# Substitutions in an antibody against a DUF4258 protein

The target is a DUF4258 domain-containing protein from Candidatus Gottesmanbacteria, possibly a single domain: MRLVFSDHAKRRMNERKISKILVKGVVEAFDYKFLDVLTKHIVFVKSMMFRREKRYIAVSVDEREEEYIVVSVHPIRDRDFSSRIESGRWI

The starting binder is an antibody Fv: VH: QVQLQQSGGGSVKPGGSLKLSCSASGFTVSEKFMSWVRQTPEKRLEWVASMDVFAIARYPDTVKGRFTISRDTVKNIVYLQMSSLRSEDTAMYYCVRYGPGSAYWGQGTTVTVSS VL: DVLLTQTPLSLPVSLGEQASISCRSSQSLVDDDGITKLEWYLQKPGQSPKLLIYKASNRASGVPDRFSGSGSGTDFTLKISRVEAEDLGIYYCFQDAEDPDTFGGGTKLEIK

Structure prediction before any mutation:
Amino acid sequence: MRLVFSDHAKRRMNERKISKILVKGVVEAFDYKFLDVLTKHIVFVKSMMFRREKRYIAVSVDEREEEYIVVSVHPIRDRDFSSRIESGRWI
Amino acid sequence: QVQLQQSGGGSVKPGGSLKLSCSASGFTVSEKFMSWVRQTPEKRLEWVASMDVFAIARYPDTVKGRFTISRDTVKNIVYLQMSSLRSEDTAMYYCVRYGPGSAYWGQGTTVTVSS
Amino acid sequence: DVLLTQTPLSLPVSLGEQASISCRSSQSLVDDDGITKLEWYLQKPGQSPKLLIYKASNRASGVPDRFSGSGSGTDFTLKISRVEAEDLGIYYCFQDAEDPDTFGGGTKLEIK
Repeated sequence: MRLVFSDHAKRRMNERKISKILVKGVVEAFDYKFLDVLTKHIVFVKSMMFRREKRYIAVSVDEREEEYIVVSVHPIRDRDFSSRIESGRWI
Repeated sequence: QVQLQQSGGGSVKPGGSLKLSCSASGFTVSEKFMSWVRQTPEKRLEWVASMDVFAIARYPDTVKGRFTISRDTVKNIVYLQMSSLRSEDTAMYYCVRYGPGSAYWGQGTTVTVSS
Repeated sequence: DVLLTQTPLSLPVSLGEQASISCRSSQSLVDDDGITKLEWYLQKPGQSPKLLIYKASNRASGVPDRFSGSGSGTDFTLKISRVEAEDLGIYYCFQDAEDPDTFGGGTKLEIK
């Protein structure tokens, strides 16, 4: 599946110093995959080193026939990740 | 009704070990973010362990390698195994369940480490 | 580690007065999603701590509306509009924006 980056995602990635290589790594080798019931995006999550700390990195994509459109990328803390699961937002 | 019933505290000499128990009712421990927080005699609060819904644990450097959080999903119990105990580990230990906009604390269990 | 500094350490008050407690963080508590990871707890004498405020300004369920939290970034305030006897105890701020999770040193609210 080919990755395409939205202008919003590119801007946020630049602000957070997140590379396209890191995003590809999360999508290709994710630890967890969810549907976000609020946005209808697919969310890929991977635990990886980020800024000298082991973090969960969440990548949200809009799925098309032959590609994923990356709409957001951000680290997520373990308590917040658990909260997404507990609330039923990420299934 | 959510309840957290704690047990397993006591007095121990430096270098000793204790295992604290937190028995949960009204919810399943593996479905919630669970934590241990201690309160020193000086009334300072300190986080000492957490376990997320994926069973991944975190610890502050002050206890890393000496404390282990674990759970028994059949008995619905969260544990804190403490080893190589020091006098500065003397505290009231609380089991905590966190949720979105909520936190439930057990009644606390006293641990005293002294010669 | 994030240091949370609470002031005052002790706050004597008359029943019915307004009380204001400050928590200052050594760094911003706003996470990458723009959410402020600051909570307030009250520990009444002989009891376990109880959550009052989460995300800096949201009251937890069952918390009276005389309690309000405000602030963002590094400076936070808990206000009690009219202090009642049941409000007495030690107030703690708490952050989980950065590892390790940390508490403030506490503020004791007591009768003048």

The site covers target helix residues R12, R16 and much of D78 to S87, strand residues including Y32, E53, Y56 and H74, and loop residues R77 and R89. H: and L: mark the antibody's heavy and light chains, each numbered sequentially; unprefixed residues are the target's. All structures and binding changes here are computed, not measured.

## H:D52S and L:D33S

Problem: H:D52 hydrogen-bonds to Y56, and L:D33 to H74. Is this pair of substitutions affinity-enhancing, affinity-reducing or neutral?

Solution: Affinity-reducing, by prediction. H:S52 rests against D78, while L:S33 hardly reaches H74. Losing both hydrogen bonds may explain it. The starting design remains the current lead.

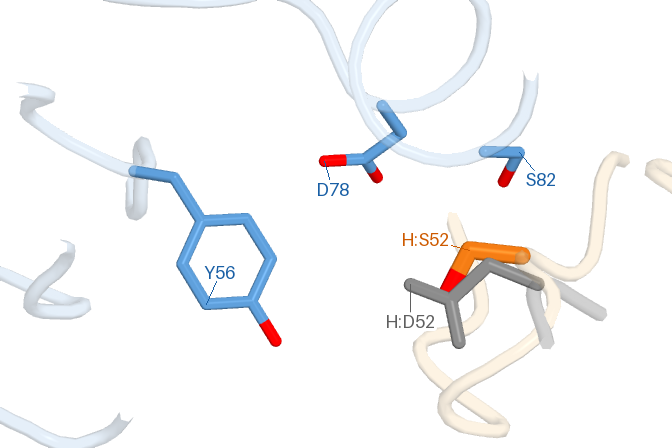
H:D52S beside Y56, D78 and S82, with the old side chain gray, the new orange and target residues blue. Only one of the repeated predictions is pictured each time, with dashes for its possible hydrogen bonds; the discussion ignores those that don't recur across predictions.

## H:F33M and H:R58K

Problem: H:F33 lies against D78, R79 and S82, its backbone bonding to E86; H:R58 forms a salt bridge with D78. Which binds more tightly, this variant or the current lead?

Solution: The lead, by a wide predicted margin. H:K58 keeps the bridge, but H:M33 loses S82 and E86. Flexible methionine may replace a flat ring poorly.

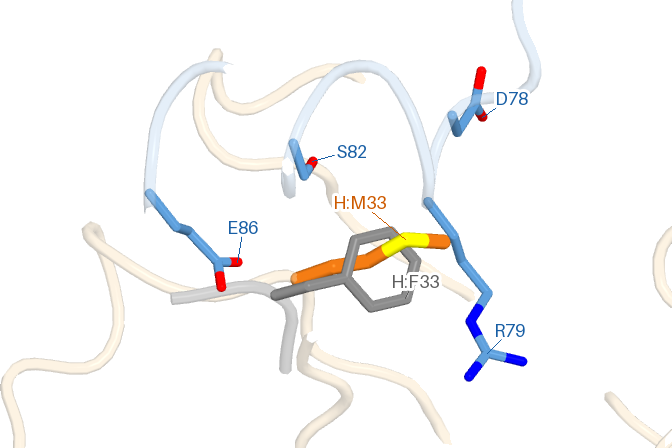
H:F33M with D78, R79, S82 and E86.

## H:D52Q and L:D33Y

Problem: What happens to binding when larger residues replace the aspartates bonded to Y56 and H74?

Solution: It is predicted to deteriorate sharply. H:Q52 bonds to D78 instead, and L:Y33 retains the H74 bond. Nearby, H:V53 loses I85 and L:D32 loses R16, suggesting that the bulk displaces neighbours.

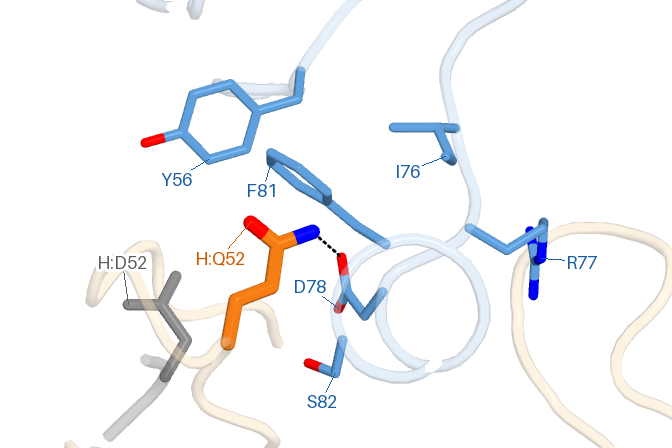
H:D52Q with Y56, R77, D78 and nearby residues.

## H:G99Q and L:D33N

Problem: H:G99 only grazes R79 and E86, while L:D33 bonds to H74. How would you categorise this pair?

Solution: Affinity-neutral in the model, so the lead stays. H:Q99 remains peripheral, and L:N33 touches H74 without a hydrogen bond. That bond alone seems dispensable.

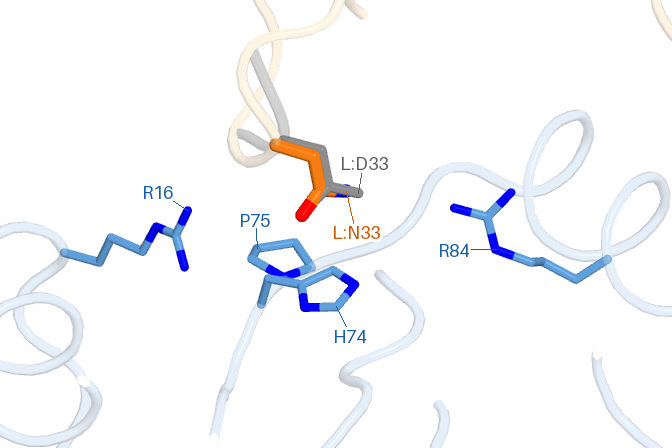
L:D33N with R16, H74, P75 and R84.

## H:R58H and L:D99W

Problem: H:R58 pairs with D78, and L:D99 sits near the similarly charged E53. Does the variant or the lead bind more tightly?

Solution: The lead is expected to. H:H58 offers D78 only a hydrogen bond, and L:W99 leans on R77 and D78. The new packing apparently cannot repay the lost charge pair.

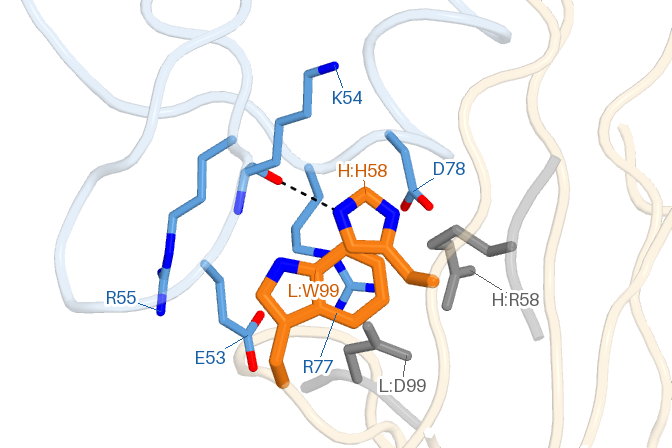
L:D99W and H:R58H with E53, R55, R77 and D78.

## H:K32H, H:F33Q and L:D99T

Problem: H:K32 touches E86, H:F33 covers D78, R79 and S82, and L:D99 neighbours E53. How does binding respond?

Solution: Predicted binding falls steeply. The model cannot place this antibody reliably, so its contacts are unknown. Losing the ring is one possible cause.

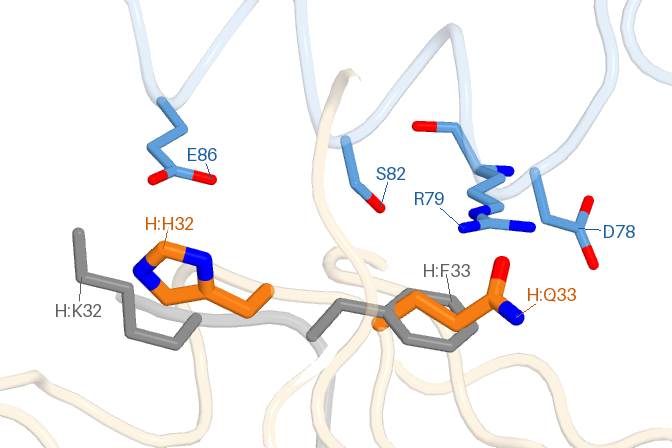
H:F33Q and H:K32H with D78, R79, S82 and E86.

## H:F33V and H:D52E

Problem: These substitutions replace the ring on the target helix and lengthen the acid bonded to Y56. Enhancing, reducing or neutral?

Solution: Strongly affinity-reducing, by prediction, with no dependable binding geometry. Valine may cover too little helix, and glutamate may bring negative charge too near D78.

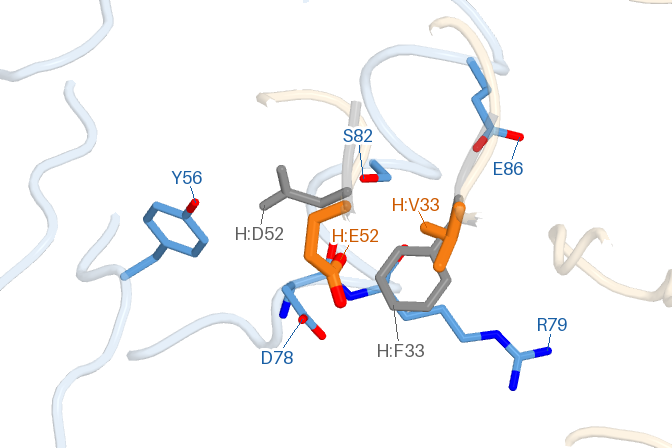
H:F33V and H:D52E laid onto the lead's pose, with Y56, D78, R79, S82 and E86.

## H:F54D and L:D33E

Problem: H:F54 nestles against Y32, F81 and I85, and L:D33 bonds to H74. Which binds more tightly, variant or lead?

Solution: The variant, in the model, and it becomes the current lead. H:D54 hydrogen-bonds to Y32 and Y56, while L:E33 forms salt bridges with R84 and R89. Tyrosine hydroxyls suit a carboxylate, and glutamate's extra carbon probably brings the arginines within reach. Either substitution could drive the gain.

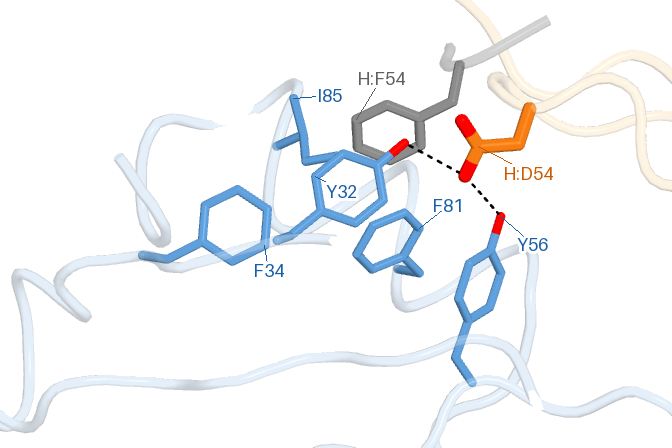
H:F54D with Y32, Y56, F81 and I85.

## H:D52N and L:A97D

Problem: H:D52 still bonds to Y56 but now lies near the acidic D78; L:A97 brushes R77. What happens to binding?

Solution: It probably improves, by prediction, and both substitutions join the lead. H:N52 trades the Y56 bond for one to D78, plausibly turning repulsion into attraction. L:D97 makes little contact.

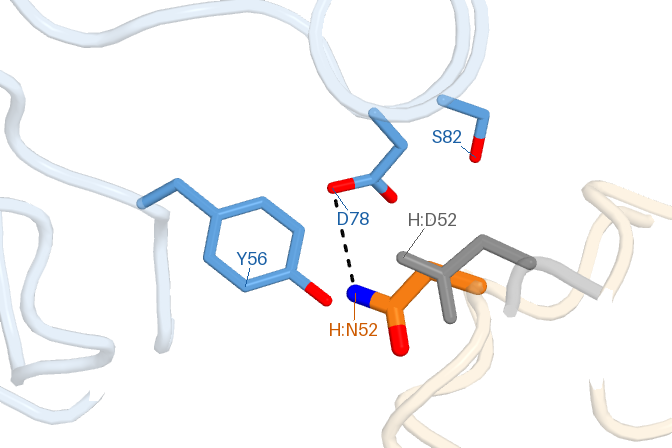
H:D52N with Y56, D78 and S82.

## H:E31N, H:N52S and L:D101T

Problem: H:E31 skims E86, H:N52 bonds to D78, and L:D101 forms a salt bridge with R77. Which category fits this trio?

Solution: Affinity-enhancing, as modelled; all three carry forward. H:S52 bonds to Y56, and the H:F33 and H:D54 backbones gain bonds to S82 and Y56. H:N31 and L:T101 barely engage. Closer heavy-chain seating may outweigh the lost bridge. Serine at H:52 fared worse in the first design, so its partners evidently matter.

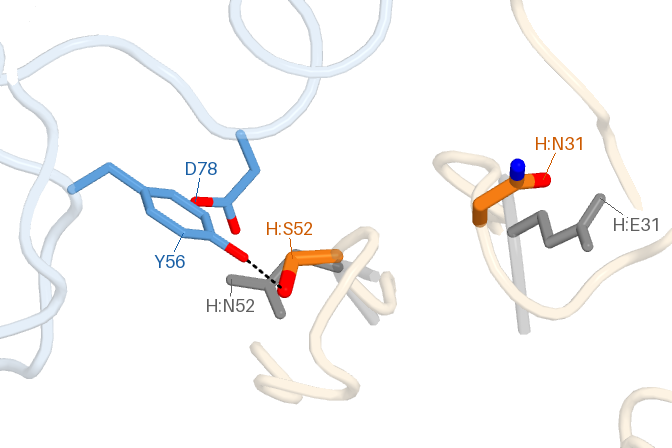
H:N52S and H:E31N with Y56 and D78.

## L:D97Y and L:E98S

Problem: L:D97 now bonds to R77 through its backbone, and L:E98 hardly meets R77. Does variant or lead bind more tightly?

Solution: Neither; they look equivalent in the model, and the lead stays. L:Y97 keeps the bond, which presumably needs no particular side chain, and L:S98 remains marginal.

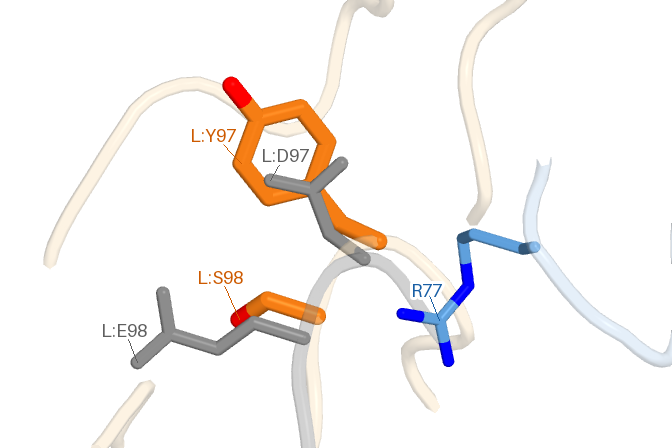
L:D97Y and L:E98S beside R77.

## H:P100K and L:I35D

Problem: H:P100 rests on E86 and S87, while L:I35 grazes R84. What do these added charges do to binding?

Solution: Predicted binding stays level, leaving the lead unchanged. H:K100 only brushes S83 and S87, and L:D35 makes no bridge to R84. Both positions appear peripheral.

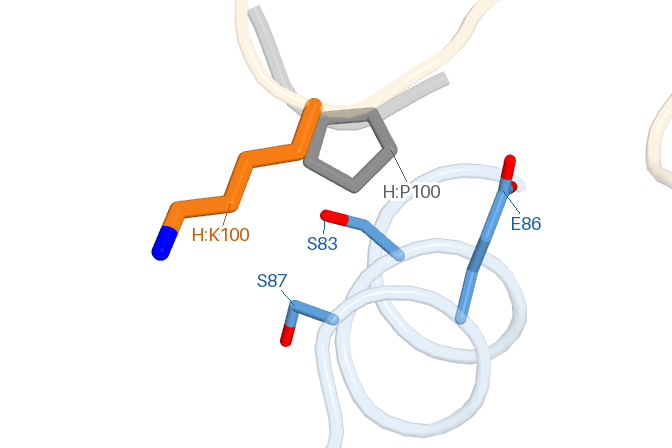
H:P100K with S83, E86 and S87.

## H:V53A and L:D97E

Problem: H:V53 contacts F81 and S82, and the L:D97 backbone holds R77. How would you classify this pair?

Solution: Affinity-neutral, by prediction, and not carried forward. H:A53 keeps F81 and L:E97 keeps the backbone bond. Both H:53 and H:F33 lose S82, apparently at little cost.

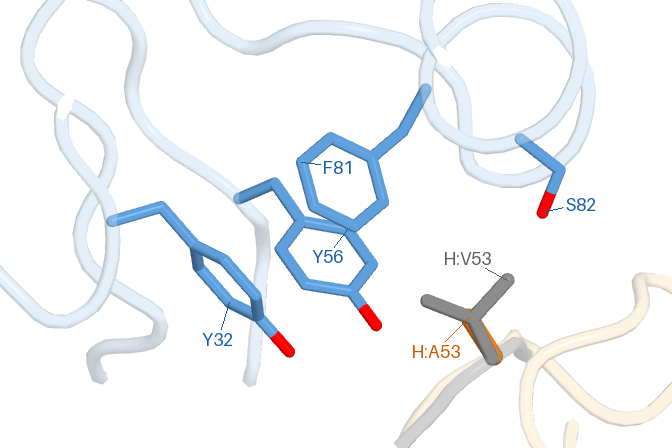
H:V53A with Y32, Y56, F81 and S82.

## H:D54N, H:R58N and L:D32S

Problem: H:D54 bonds to Y32 and Y56, H:R58 bridges E53 and D78, and L:D32 bridges R12 and R16. Is the variant or the lead tighter?

Solution: The lead is predicted to be far tighter. H:N54 keeps Y32 but loses its side-chain bond to Y56, H:N58 has no lasting contact, and L:S32 scarcely reaches the arginines. The vanished salt bridges are the likeliest cause.

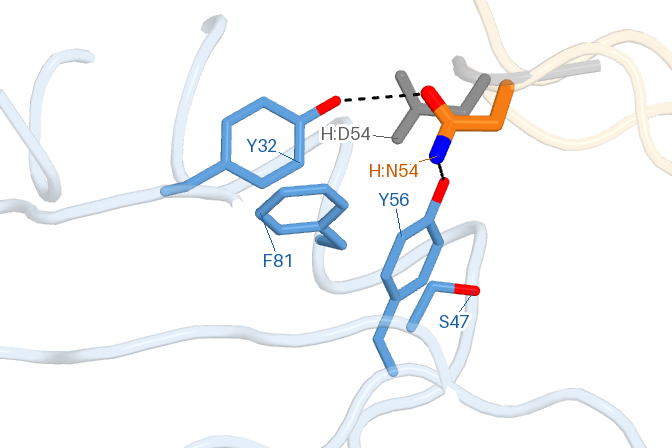
H:D54N with Y32, S47, Y56 and F81.

## H:F33A, L:D96W and L:T101F

Problem: H:F33 covers D78 and R79, L:D96 pairs with R77 and R79, and L:T101 skims R77. What becomes of binding?

Solution: It is expected to weaken greatly, and no trustworthy complex emerges. Removing the ring, removing a central acid or crowding R77 could each contribute.

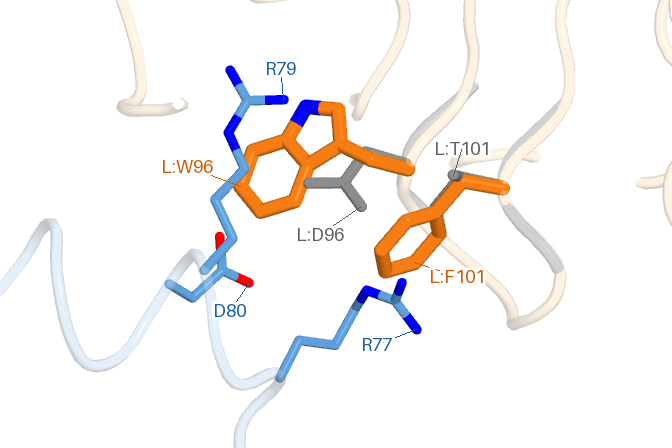
L:D96W and L:T101F laid onto the lead's pose, with R77, R79 and D80.

## L:D97E and L:D99E

Problem: L:D97 holds R77 by its backbone, and L:D99 now holds it by a salt bridge. Is lengthening both enhancing, reducing or neutral?

Solution: Neutral, as computed, so the lead stands. L:E97 drifts from R77, while L:E99 switches to R55 and approaches E53 and D78. One bridge seemingly substitutes for another.

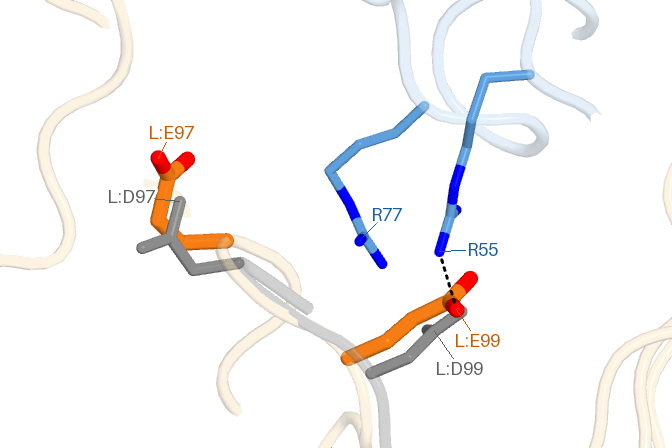
L:D99E and L:D97E with R55 and R77.

## The resulting antibody

The best design carries H:E31N, H:D52S, H:F54D, L:D33E, L:A97D and L:D101T. It is predicted to bind far better than the start, with a confidently modelled interface.

Its sequence is: VH: QVQLQQSGGGSVKPGGSLKLSCSASGFTVSNKFMSWVRQTPEKRLEWVASMSVDAIARYPDTVKGRFTISRDTVKNIVYLQMSSLRSEDTAMYYCVRYGPGSAYWGQGTTVTVSS VL: DVLLTQTPLSLPVSLGEQASISCRSSQSLVDDEGITKLEWYLQKPGQSPKLLIYKASNRASGVPDRFSGSGSGTDFTLKISRVEAEDLGIYYCFQDDEDPTTFGGGTKLEIK

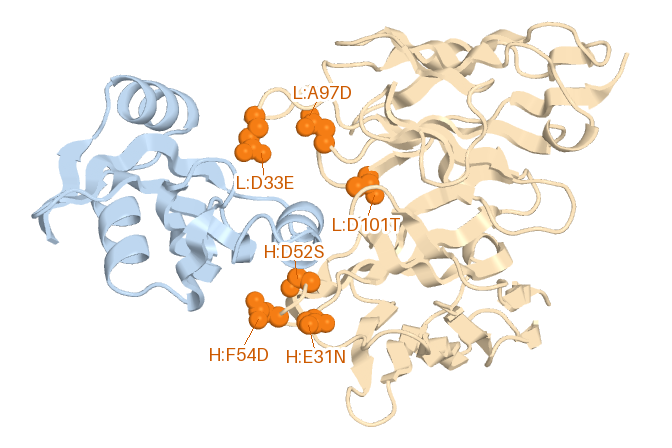
The final complex, with the target pale blue, the binder pale orange and substituted side chains as orange spheres.

## What this target wants

The predictions favor light-chain acids facing the target's arginines: L:D32 for R12 and R16, the longer L:E33 for R84 and R89, L:E39 for R79, and L:D96 for R77 and R79. Basic residues answer its acids, with H:R58 at E53 and D78, and L:K37 at D80.

On the heavy chain, they favor phenylalanine at H:33 against D78 and R79, a small uncharged polar residue at H:52, and aspartate at H:54 for Y32 and Y56. H:53, H:100, L:35, L:97 and L:98 tolerate the changes tried.

Avoid replacing H:F33 or H:R58, lengthening H:52, or stripping the acid from L:32 or L:96, since every such design has weaker predicted binding. Substitutions always came in groups, so each single-position preference remains an inference.